# Binder design against a bacterial glyoxalase

The target is a glyoxalase from Bacteria, and the sequence shown may be one domain of a longer protein. Glyoxalases are best known for helping cells clear toxic methylglyoxal. The starting binder is a helical minibinder of 92 residues.

Target sequence: MTKHFHHIGLPTDEPQSGETYVEETKVWVTRPENHPYRVEFLRFEADSPVTGPVRDLPHVAYRLEGIDIADALEGENVIIEPFAPMEGLLVAFFLKDEAVIEYMQFREGATEFRDLQD

Starting binder sequence: SIVFKLIKLILLIIGLGMLAYVALGGPKTEQELRKFYRKVLKKARKDLKELARKNGADEKEADWRVEVFFAKVFKELKKAFEERIAREEAEQ

Backbone model:
């Protein structure tokens, strides 16, 4: 398989335990590996550059294996181009059938956030 | 290694060229900006992976470095694009 289910992202206005800040998108996020059902909570700051479906809707995220994120995104309706929320990880968001989908490419040897320094 | 130092230099030149093109009126829409970006990224990935292969360097590491560099550059490209469009609209 080239993609493996990783988490469901849920926007929230409520501070969550274990949040970390992603400066690129001005969002506080939790680590889904610490959630029994693999939920990532996202709390966007009012001035976050992220607008529209990524800010407003839940998303489903997949970890890529055996394919680079640039190739996996070919032909998709990309709404956020690949960016690094932390060292060792690239993520991007696209729309598919009105669903918000995230692809994640970890550096070689990593599959979870705990495998990276942050 | 000398190969990865060369890759870094080539990426900086590519990045500066892309920024200049976008700032000086290249793409007219965000869709054109993204298409330009993806085209340059695809070519850079191919060429620099080949450079690494020909010099016995790690091709996966080369490709990772290209992707990370381009992700950082896109943020600057979008900023330059938005600033140019805003300036052109103010002049109308």
């Amino acid at each position: 398989m080239t993609k493996h289910f990783h988490h469901i992202g849920l926007p929230t206005d409520e501070p969550q335990s274990g949040e970390t800040y992603v400066e690129e998108t001005k969002v506080w996020v939790t680590r889904p590996e610490n959630h029994p059902y693999r939920v990532e909570f996202l709390r966007f700051e009012a001035d976050s550059p992220v607008t529209g479906p990524v800010r407003d809707l839940p998303h489903v995220a997949y970890r890529l294996e055996g394919i680079d994120i640039a190739d996996a995104l070919e032909g998709e309706n990309v709404i956020i181009e690949p960016f690094a929320p932390m060292e060792g990880l690239l993520v991007a968001f696209f729309l598919k059938d009105e669903a918000v989908i995230e692809y994640m490419q970890f550096r070689e040897g990593a599959t979870e956030f705990r495998d990276l320094q942050d | 290694s000398i190969v990865f130092k060369l890759i870094k230099l080539i990426l900086l030149i590519i990045g500066l060229g892309m920024l200049a093109y976008v700032a000086l009126g290249g793409p007219k829409t965000e869709q054109e900006l993204r298409k330009f970006y993806r085209k340059v990224l695809k070519k850079a990935r191919k060429d620099l992976k080949e450079l690494a292969r020909k010099n016995g360097a790690d091709e996966k590491e080369a490709d990772w470095r290209v992707e990370v560099f381009f992700a950082k550059v896109f943020k600057e490209l979008k900023k330059a694009f938005e600033e140019r469009i805003a300036r052109e609209e103010a002049e109308q």

The site on the target combines two kinds of surface. One is acidic: E24, D68, D71, E74, E81 and E108 all carry negative charge. The other is flatter and more mixed, built from G88, L89, L90, Q105, F106 and R107, with I69, A70, V78, I79, P82 and F83 nearby. The binder faces this site mainly with its second and third helices.

All structures and binding outcomes here are computed, not measured, and only experiments could confirm them. Each variant is compared with the template, meaning the best design so far.

## 1. K to F at position 60

The mutation is K to F at position 60, on the binder's third helix. In the template, K60 makes only marginal contact with the target's E108.

Against the template, K to F at position 60 is predicted to leave a much poorer binder, so the template stays. F60 has no lasting contact with the target, while the binder's R45 now also packs against the target's D68. Losing a positive charge near E108 may matter, but so slight a contact does not really explain so large a drop.

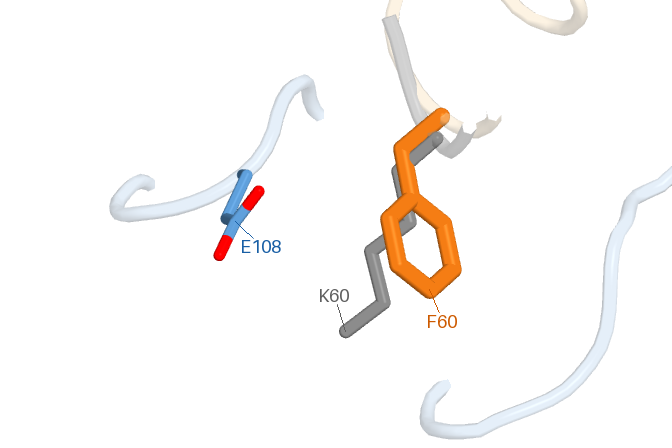
Close-up of K60F, with the old side chain gray, the new one orange and the target's E108 blue. These views use one predicted model apiece and draw its polar contacts as dashes; the description keeps to bonds found in a majority of the models.

## 2. R to Q at position 38

The mutation is R to Q at position 38, on the second helix. R38 forms a salt bridge with the target's E81.

Log entry for R to Q at position 38: the binder is likely on par with the template, by prediction, and the template is kept. The salt bridge is gone, but Q38 hydrogen-bonds to the backbone of the target's A70 and packs against E74. Nearby, the binder's R34 no longer packs on E81. A plausible reading is that the polar Q makes up for the lost charge pairing with contacts of its own.

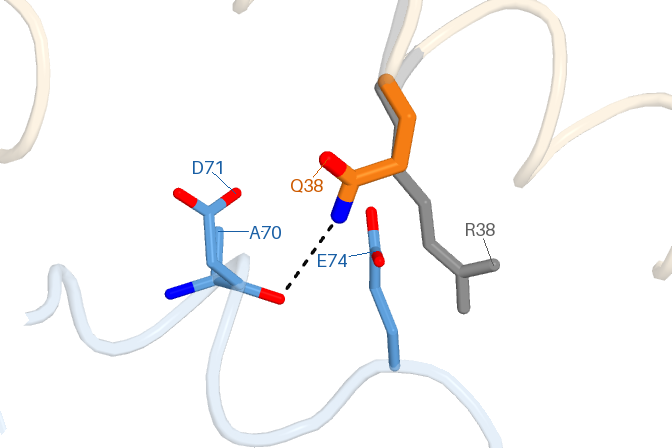
Close-up of R38Q, the old binder laid onto the new pose, with the target's A70, D71 and E74.

## 3. R to Y at position 34 and W to D at position 64

This variant has two mutations: R to Y at position 34, on the second helix, and W to D at position 64, on the third. R34 forms a salt bridge with the target's E81, packs against it, and hydrogen-bonds to the backbone of I79. W64 covers the target's G88, L89, L90, Q105, F106 and R107.

R34Y with W64D vs. the template: much weaker, as predicted, and the template stays. The model does not settle on a reliable placement, so the new side chains' contacts cannot be read. The pair removes a positive charge beside E81 and a large aromatic surface, and this variant alone cannot say which loss counts more.

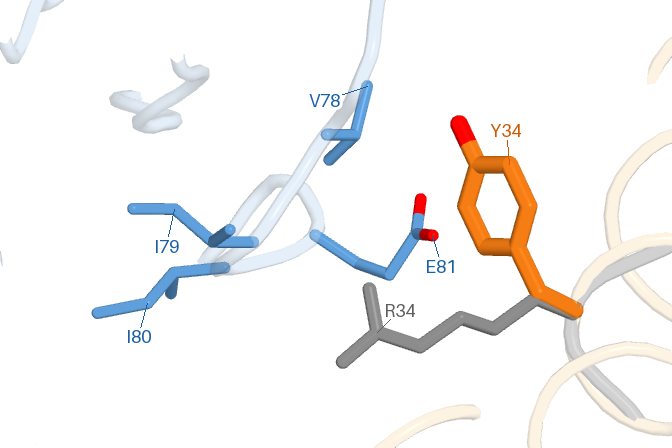
Close-up of R34Y, the variant laid onto the earlier design's pose, with the target's V78, I79, I80 and E81.

## 4. W to Y at position 64

A single change is made to the binder: W to Y at position 64. As above, W64 spreads over six target residues, from G88 to L90 and from Q105 to R107.

The predicted outcome for binding is a large decline, and the template is unchanged. No dependable pose emerges for Y64, so there are no new contacts to describe. Y is still aromatic but smaller than W, which suggests that this patch needs the full size of the W side chain.

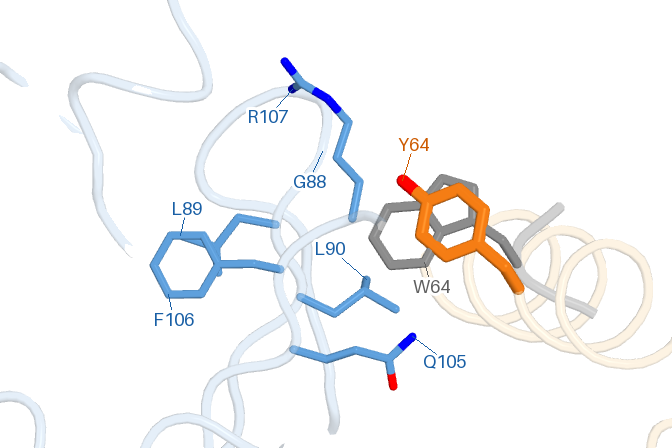
Close-up of W64Y, with the target's G88, L89, L90, Q105, F106 and R107.

## 5. Y to F at position 37 and R to W at position 38

Two neighbors on the second helix change together: Y to F at position 37 and R to W at position 38. Y37 is only lightly in contact with the target's E81, and R38 forms a salt bridge with that same residue.

Against the template, the pair is predicted to leave a much poorer binder, and the template stays. F37 now packs against E81, but W38 has only a faint contact with A70, and the binder's K75 stops packing on the target's E24. Since Q is tolerated at position 38, lost charge alone is a weak explanation. A bulky, mostly nonpolar W may simply suit this acidic edge badly, though the part played by Y37F is not separated.

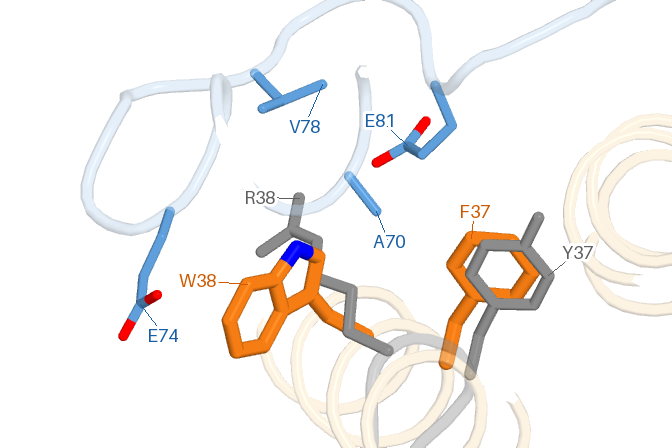
Close-up of R38W and Y37F, with the target's A70, E74, V78 and E81.

## 6. R to M at position 34

Here R34 changes alone, to M. It starts with the salt bridge to the target's E81, packing on that residue, and the hydrogen bond to the backbone of I79.

Log entry for R to M at position 34: the binder is likely much looser than the template, by prediction, and the template is retained. M34 still packs against E81, but the salt bridge and hydrogen bond are gone. The likely lesson is that contact with E81 is not enough without a positive charge to pair with it.

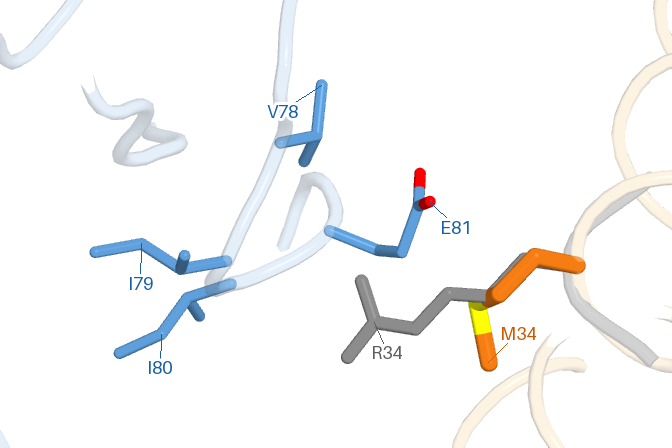
Close-up of R34M, with the target's V78, I79, I80 and E81.

## 7. R to Y at position 45 and E to S at position 67

The mutations are R to Y at position 45, on the second helix, and E to S at position 67, on the third. R45 forms salt bridges with the target's D68 and D71 and packs on A70. E67 sits close to D68, negative charge facing negative charge.

R45Y with E67S vs. the template: weaker, in the model's estimate, so the template stays. Y45 packs on D68 and A70 but has no salt bridges. S67 has only loose contact with D68, L90 and Q105, and the binder's V68 no longer packs on L90. One mutation removes helpful charge pairing and the other removes a charge clash, so the net loss cannot be assigned to either.

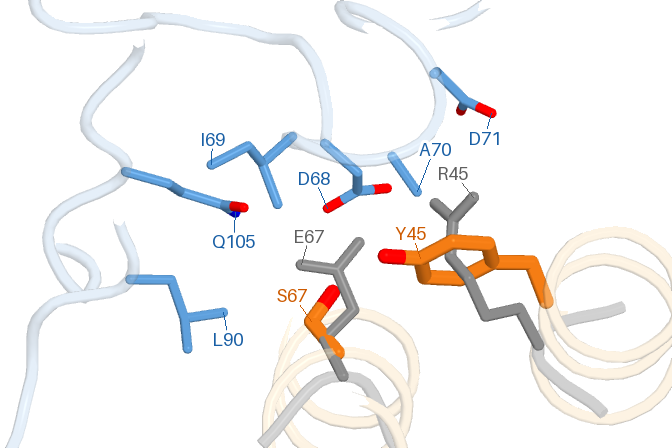
Close-up of R45Y and E67S, with the target's D68, I69, A70, D71, L90 and Q105.

## 8. R to F at position 34 and A to S at position 71

Two changes are made to the binder: R to F at position 34 and A to S at position 71, on the third helix. R34 has its usual contacts with the target's E81 and I79, while A71 lies lightly against P82, F83 and L90.

The predicted outcome for binding is a large decline, and the template is not replaced. The pose is too uncertain to read contacts for either new residue. F cannot supply the charge that R34 offers E81, which fits the R34M result, but the effect of A71S remains unknown.

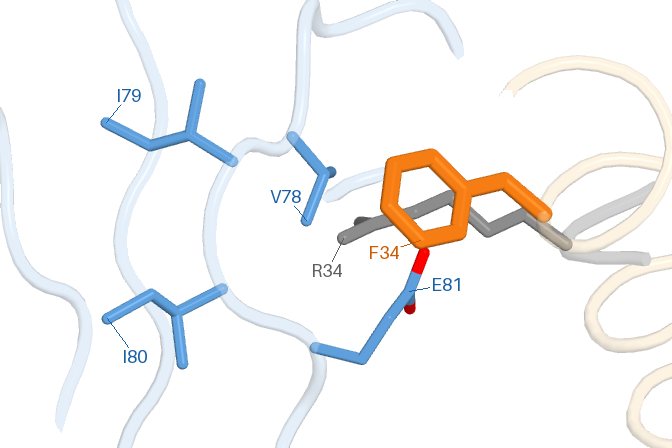
Close-up of R34F, with the target's V78, I79, I80 and E81.

## 9. E to Q at position 67

The mutation is E to Q at position 67. E67 places its negative charge near the target's D68.

Against the template, E to Q at position 67 is predicted to leave a better binder, and this variant becomes the new template. Q67 hydrogen-bonds to D68 and to the backbone of A70. Q is close to E in size but neutral, so it probably both eases the repulsion and adds polar contacts.

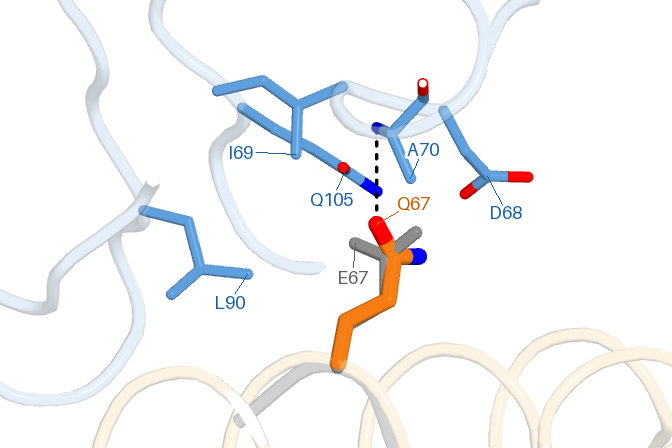
Close-up of E67Q, with the target's D68, I69, A70, L90 and Q105.

## 10. R to K at position 87

The mutation is R to K at position 87, toward the end of the third helix. R87 has no lasting contact with the target.

Log entry for R to K at position 87: the binder is likely on par with the template, by prediction, and the template stays. K87 makes no lasting contact either. One positive residue replaces another away from the interface, so little change is expected.

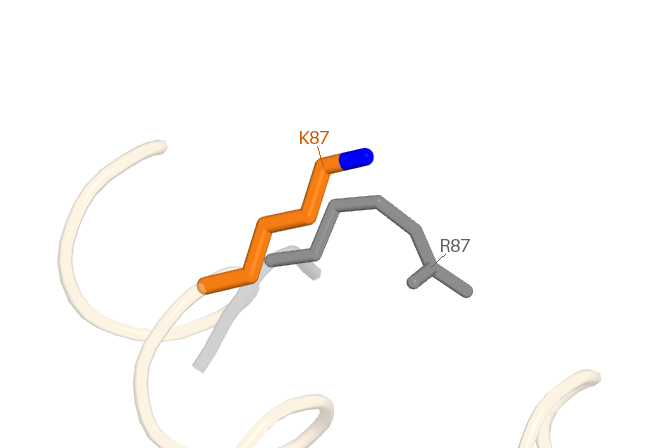
Close-up of R87K, with no target residue close enough to be drawn.

## 11. Q to L at position 67 and A to V at position 71

This variant pairs Q to L at position 67 with A to V at position 71. Q67 hydrogen-bonds to the target's D68 and to the backbone of A70, and A71 rests lightly near P82, F83 and L90.

Q67L with A71V vs. the template: much weaker, as predicted, and the template is kept. L67 keeps only faint contacts with D68, L90 and Q105, while V71 packs on P82 and L90. The binder's R38 also loses its salt bridge with E81. A nonpolar L cannot replace the hydrogen bonds of Q67, which probably hurts, but the share due to V71 is not isolated.

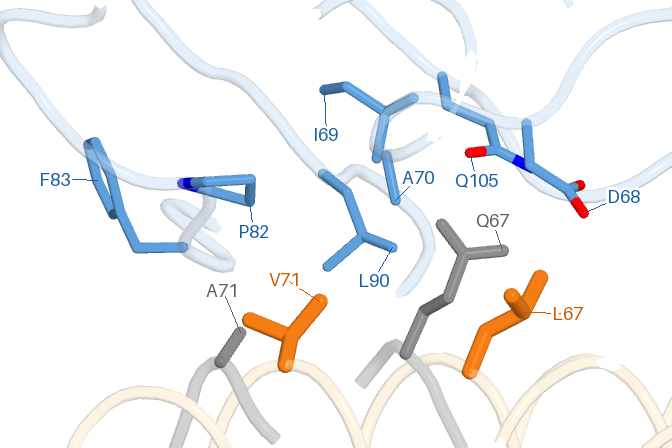
Close-up of Q67L and A71V, with the target's D68, I69, A70, P82, F83, L90 and Q105.

## 12. K to R at position 8

A change is made on the binder's first helix: K to R at position 8. K8 does not touch the target in any lasting way.

The predicted outcome for binding is no real change, and the template stays. R8 is equally out of contact. The charge is preserved and the site is not involved, which probably accounts for the result.

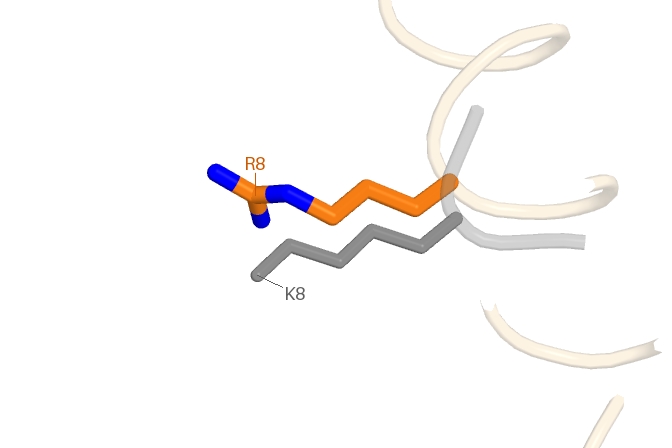
Close-up of K8R, with no target residue close enough to be drawn.

## 13. L to A at position 16

The mutation is L to A at position 16, also on the first helix. L16 has no lasting contact with the target.

Against the template, L to A at position 16 is predicted to leave binding about unchanged, and the template is not updated. A16 does not reach the target either. Trimming this side chain seems to be tolerated, as may be expected away from the interface.

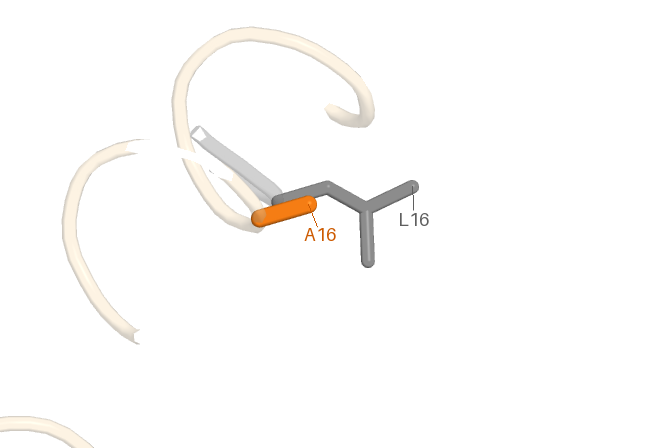
Close-up of L16A, with no target residue close enough to be drawn.

## 14. R to E at position 34 and W to E at position 64

Both mutations introduce negative charge: R to E at position 34 and W to E at position 64. In the current template, R34 packs on the target's E81 and forms a salt bridge with it, and W64 covers the patch from G88 to L90 and Q105 to R107.

Log entry for R34E with W64E: the binder is likely much looser than the template, by prediction, and the template stays. No trustworthy placement is found, so new contacts are not described. E34 would replace attraction to E81 with repulsion, and E64 gives up the aromatic surface, but their effects cannot be separated here.

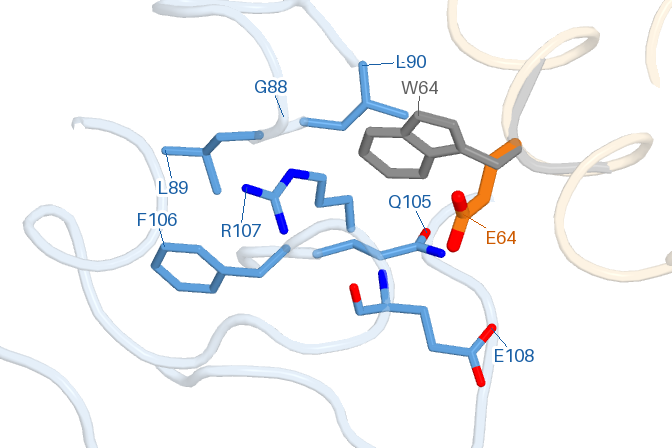
Close-up of W64E, the variant laid onto the earlier design's pose, with the target's G88, L89, L90, Q105, F106, R107 and E108.

## 15. W to L at position 64 and Q to N at position 67

The mutations are W to L at position 64 and Q to N at position 67. W64 makes its broad contact with the target's mixed patch, and Q67 hydrogen-bonds to D68 and the backbone of A70.

W64L with Q67N vs. the template: much weaker, in the model's estimate, with the template retained. The placement is again unreliable. L is nonpolar but smaller than W and not aromatic, a likely handicap given the W64Y result. N is shorter than Q, but its own effect stays open.

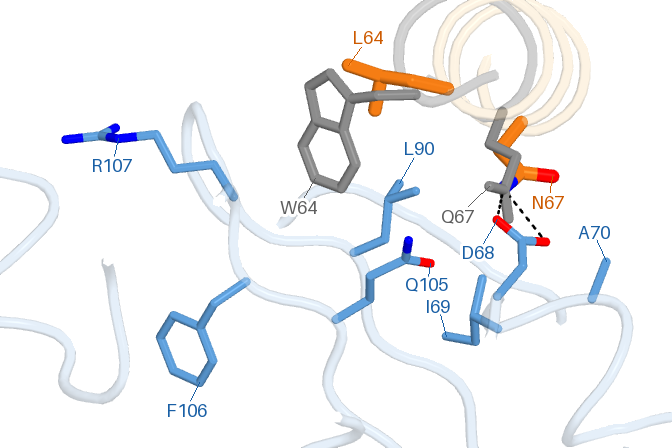
Close-up of W64L and Q67N, with the target's D68, I69, A70, L90, Q105, F106 and R107.

## 16. L to A at position 16 and D to S at position 63

Two changes are made to the binder: L to A at position 16 and D to S at position 63, on the third helix. L16 is out of contact with the target, while D63 holds its negative charge close to the target's D68.

The predicted outcome for binding is an improvement, and this variant becomes the new template. A16 stays out of contact, and S63 hydrogen-bonds to D68. Q67 now hydrogen-bonds to Q105 instead of D68, while K75 stops packing on E24. Because L16A alone makes little difference on the same template, the gain points to S63, where a small neutral residue likely relieves a charge clash.

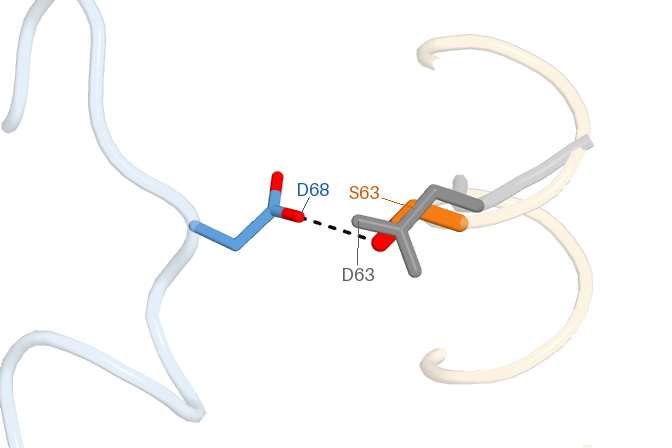
Close-up of D63S, with the target's D68.

## 17. S to T at position 63 and W to I at position 64

Two adjacent residues change: S to T at position 63 and W to I at position 64. S63 hydrogen-bonds to the target's D68, and W64 covers its usual six residues.

Against the template, the pair is predicted to leave a much poorer binder, and the template stays. The modelled pose is not firm enough to give new contacts. I64 lacks the size and aromatic ring of W, a probable cause given W64Y, so T63 is not fairly tested.

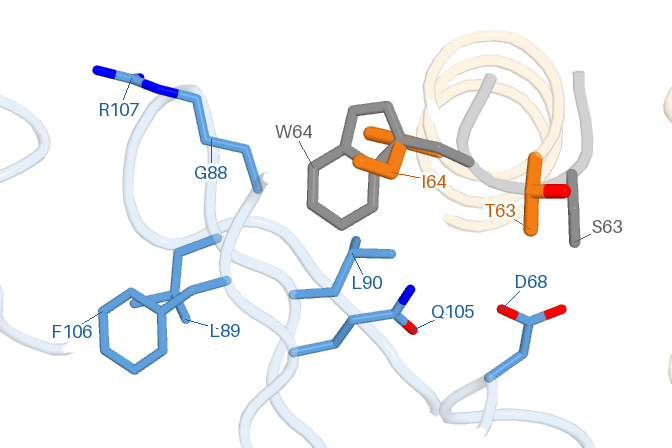
Close-up of W64I and S63T, with the target's D68, G88, L89, L90, Q105, F106 and R107.

## 18. A to E at position 71

The mutation is A to E at position 71. A71 has light contact with the target's P82, F83 and L90.

Log entry for A to E at position 71: the binder is likely much looser than the template, by prediction, and the template is kept. E71 packs on F83 and L90 but brings its negative charge close to the target's E24, and the binder's V68 loses its packing on L90. Repulsion between like charges is a likely contributor.

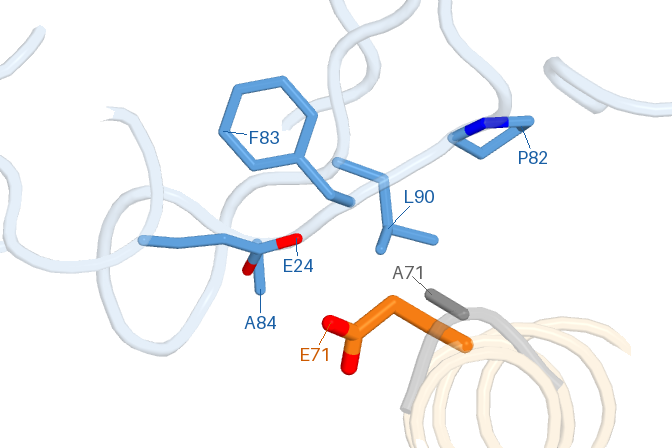
Close-up of A71E, with the target's E24, P82, F83, A84 and L90.

## 19. R to Y at position 45

The mutation is R to Y at position 45, this time alone. R45 packs on the target's D68 and A70 and forms salt bridges with D68 and D71.

R45Y vs. the template: about equivalent, as predicted, so the template stays. Y45 hydrogen-bonds to D68 and D71 and packs on both, as well as on A70. R34, however, loses its hydrogen bond to I79 and its packing on E81. The polar Y probably makes up for the lost charge pairing.

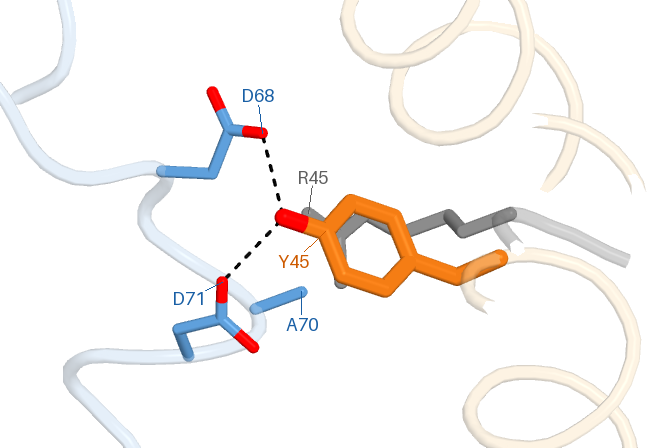
Close-up of R45Y, with the target's D68, A70 and D71.

## The resulting design

The best design overall is the variant from section 16, which carries E67Q, L16A and D63S. It is predicted to bind far better than the starting design, and its modelled interface is confident.

Final binder sequence: SIVFKLIKLILLIIGAGMLAYVALGGPKTEQELRKFYRKVLKKARKDLKELARKNGADEKEASWRVQVFFAKVFKELKKAFEERIAREEAEQ

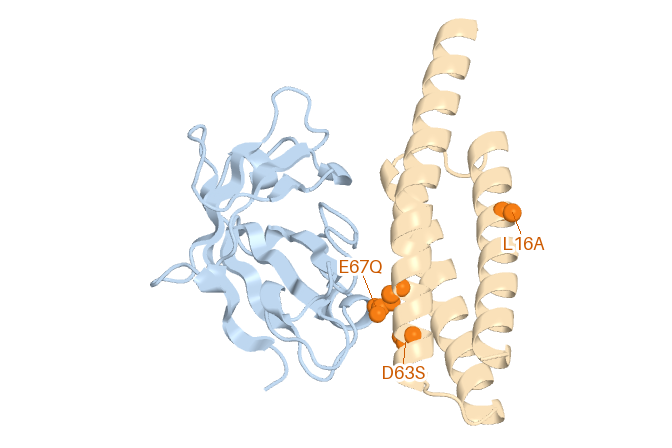
The whole final complex, target pale blue and binder pale orange, with the side chains that differ from the start as orange spheres.

## What this target wants from a binder

The predictions favor a binder that matches the target's two surfaces separately. On the mixed patch, position 64 calls for W. Y fails there on its own, and D, E, L and I all fail in combination with other mutations.

Facing E81, position 34 favors R. Losing its charge to M is costly even alone, and Y, F and E do no better in pairs. Position 38 is more flexible: R and Q look equivalent, while W does badly alongside Y37F. Position 45 accepts R or Y, both able to make polar contacts with D68 and D71. K42 pairs with E74 but is never varied.

Near D68, the binder should avoid negative charge. Position 67 favors Q, whose hydrogen bonds seem to matter as well as its neutrality, since S, L and N all sit in poorer variants, though never alone. Position 63 favors S over D. Position 71 is best left as a small A: E is harmful there, while S and V are tested only in company. K60 is also worth keeping, although its contacts do not show why. Changes far from the interface, at positions 8, 16 and 87, matter little in these predictions.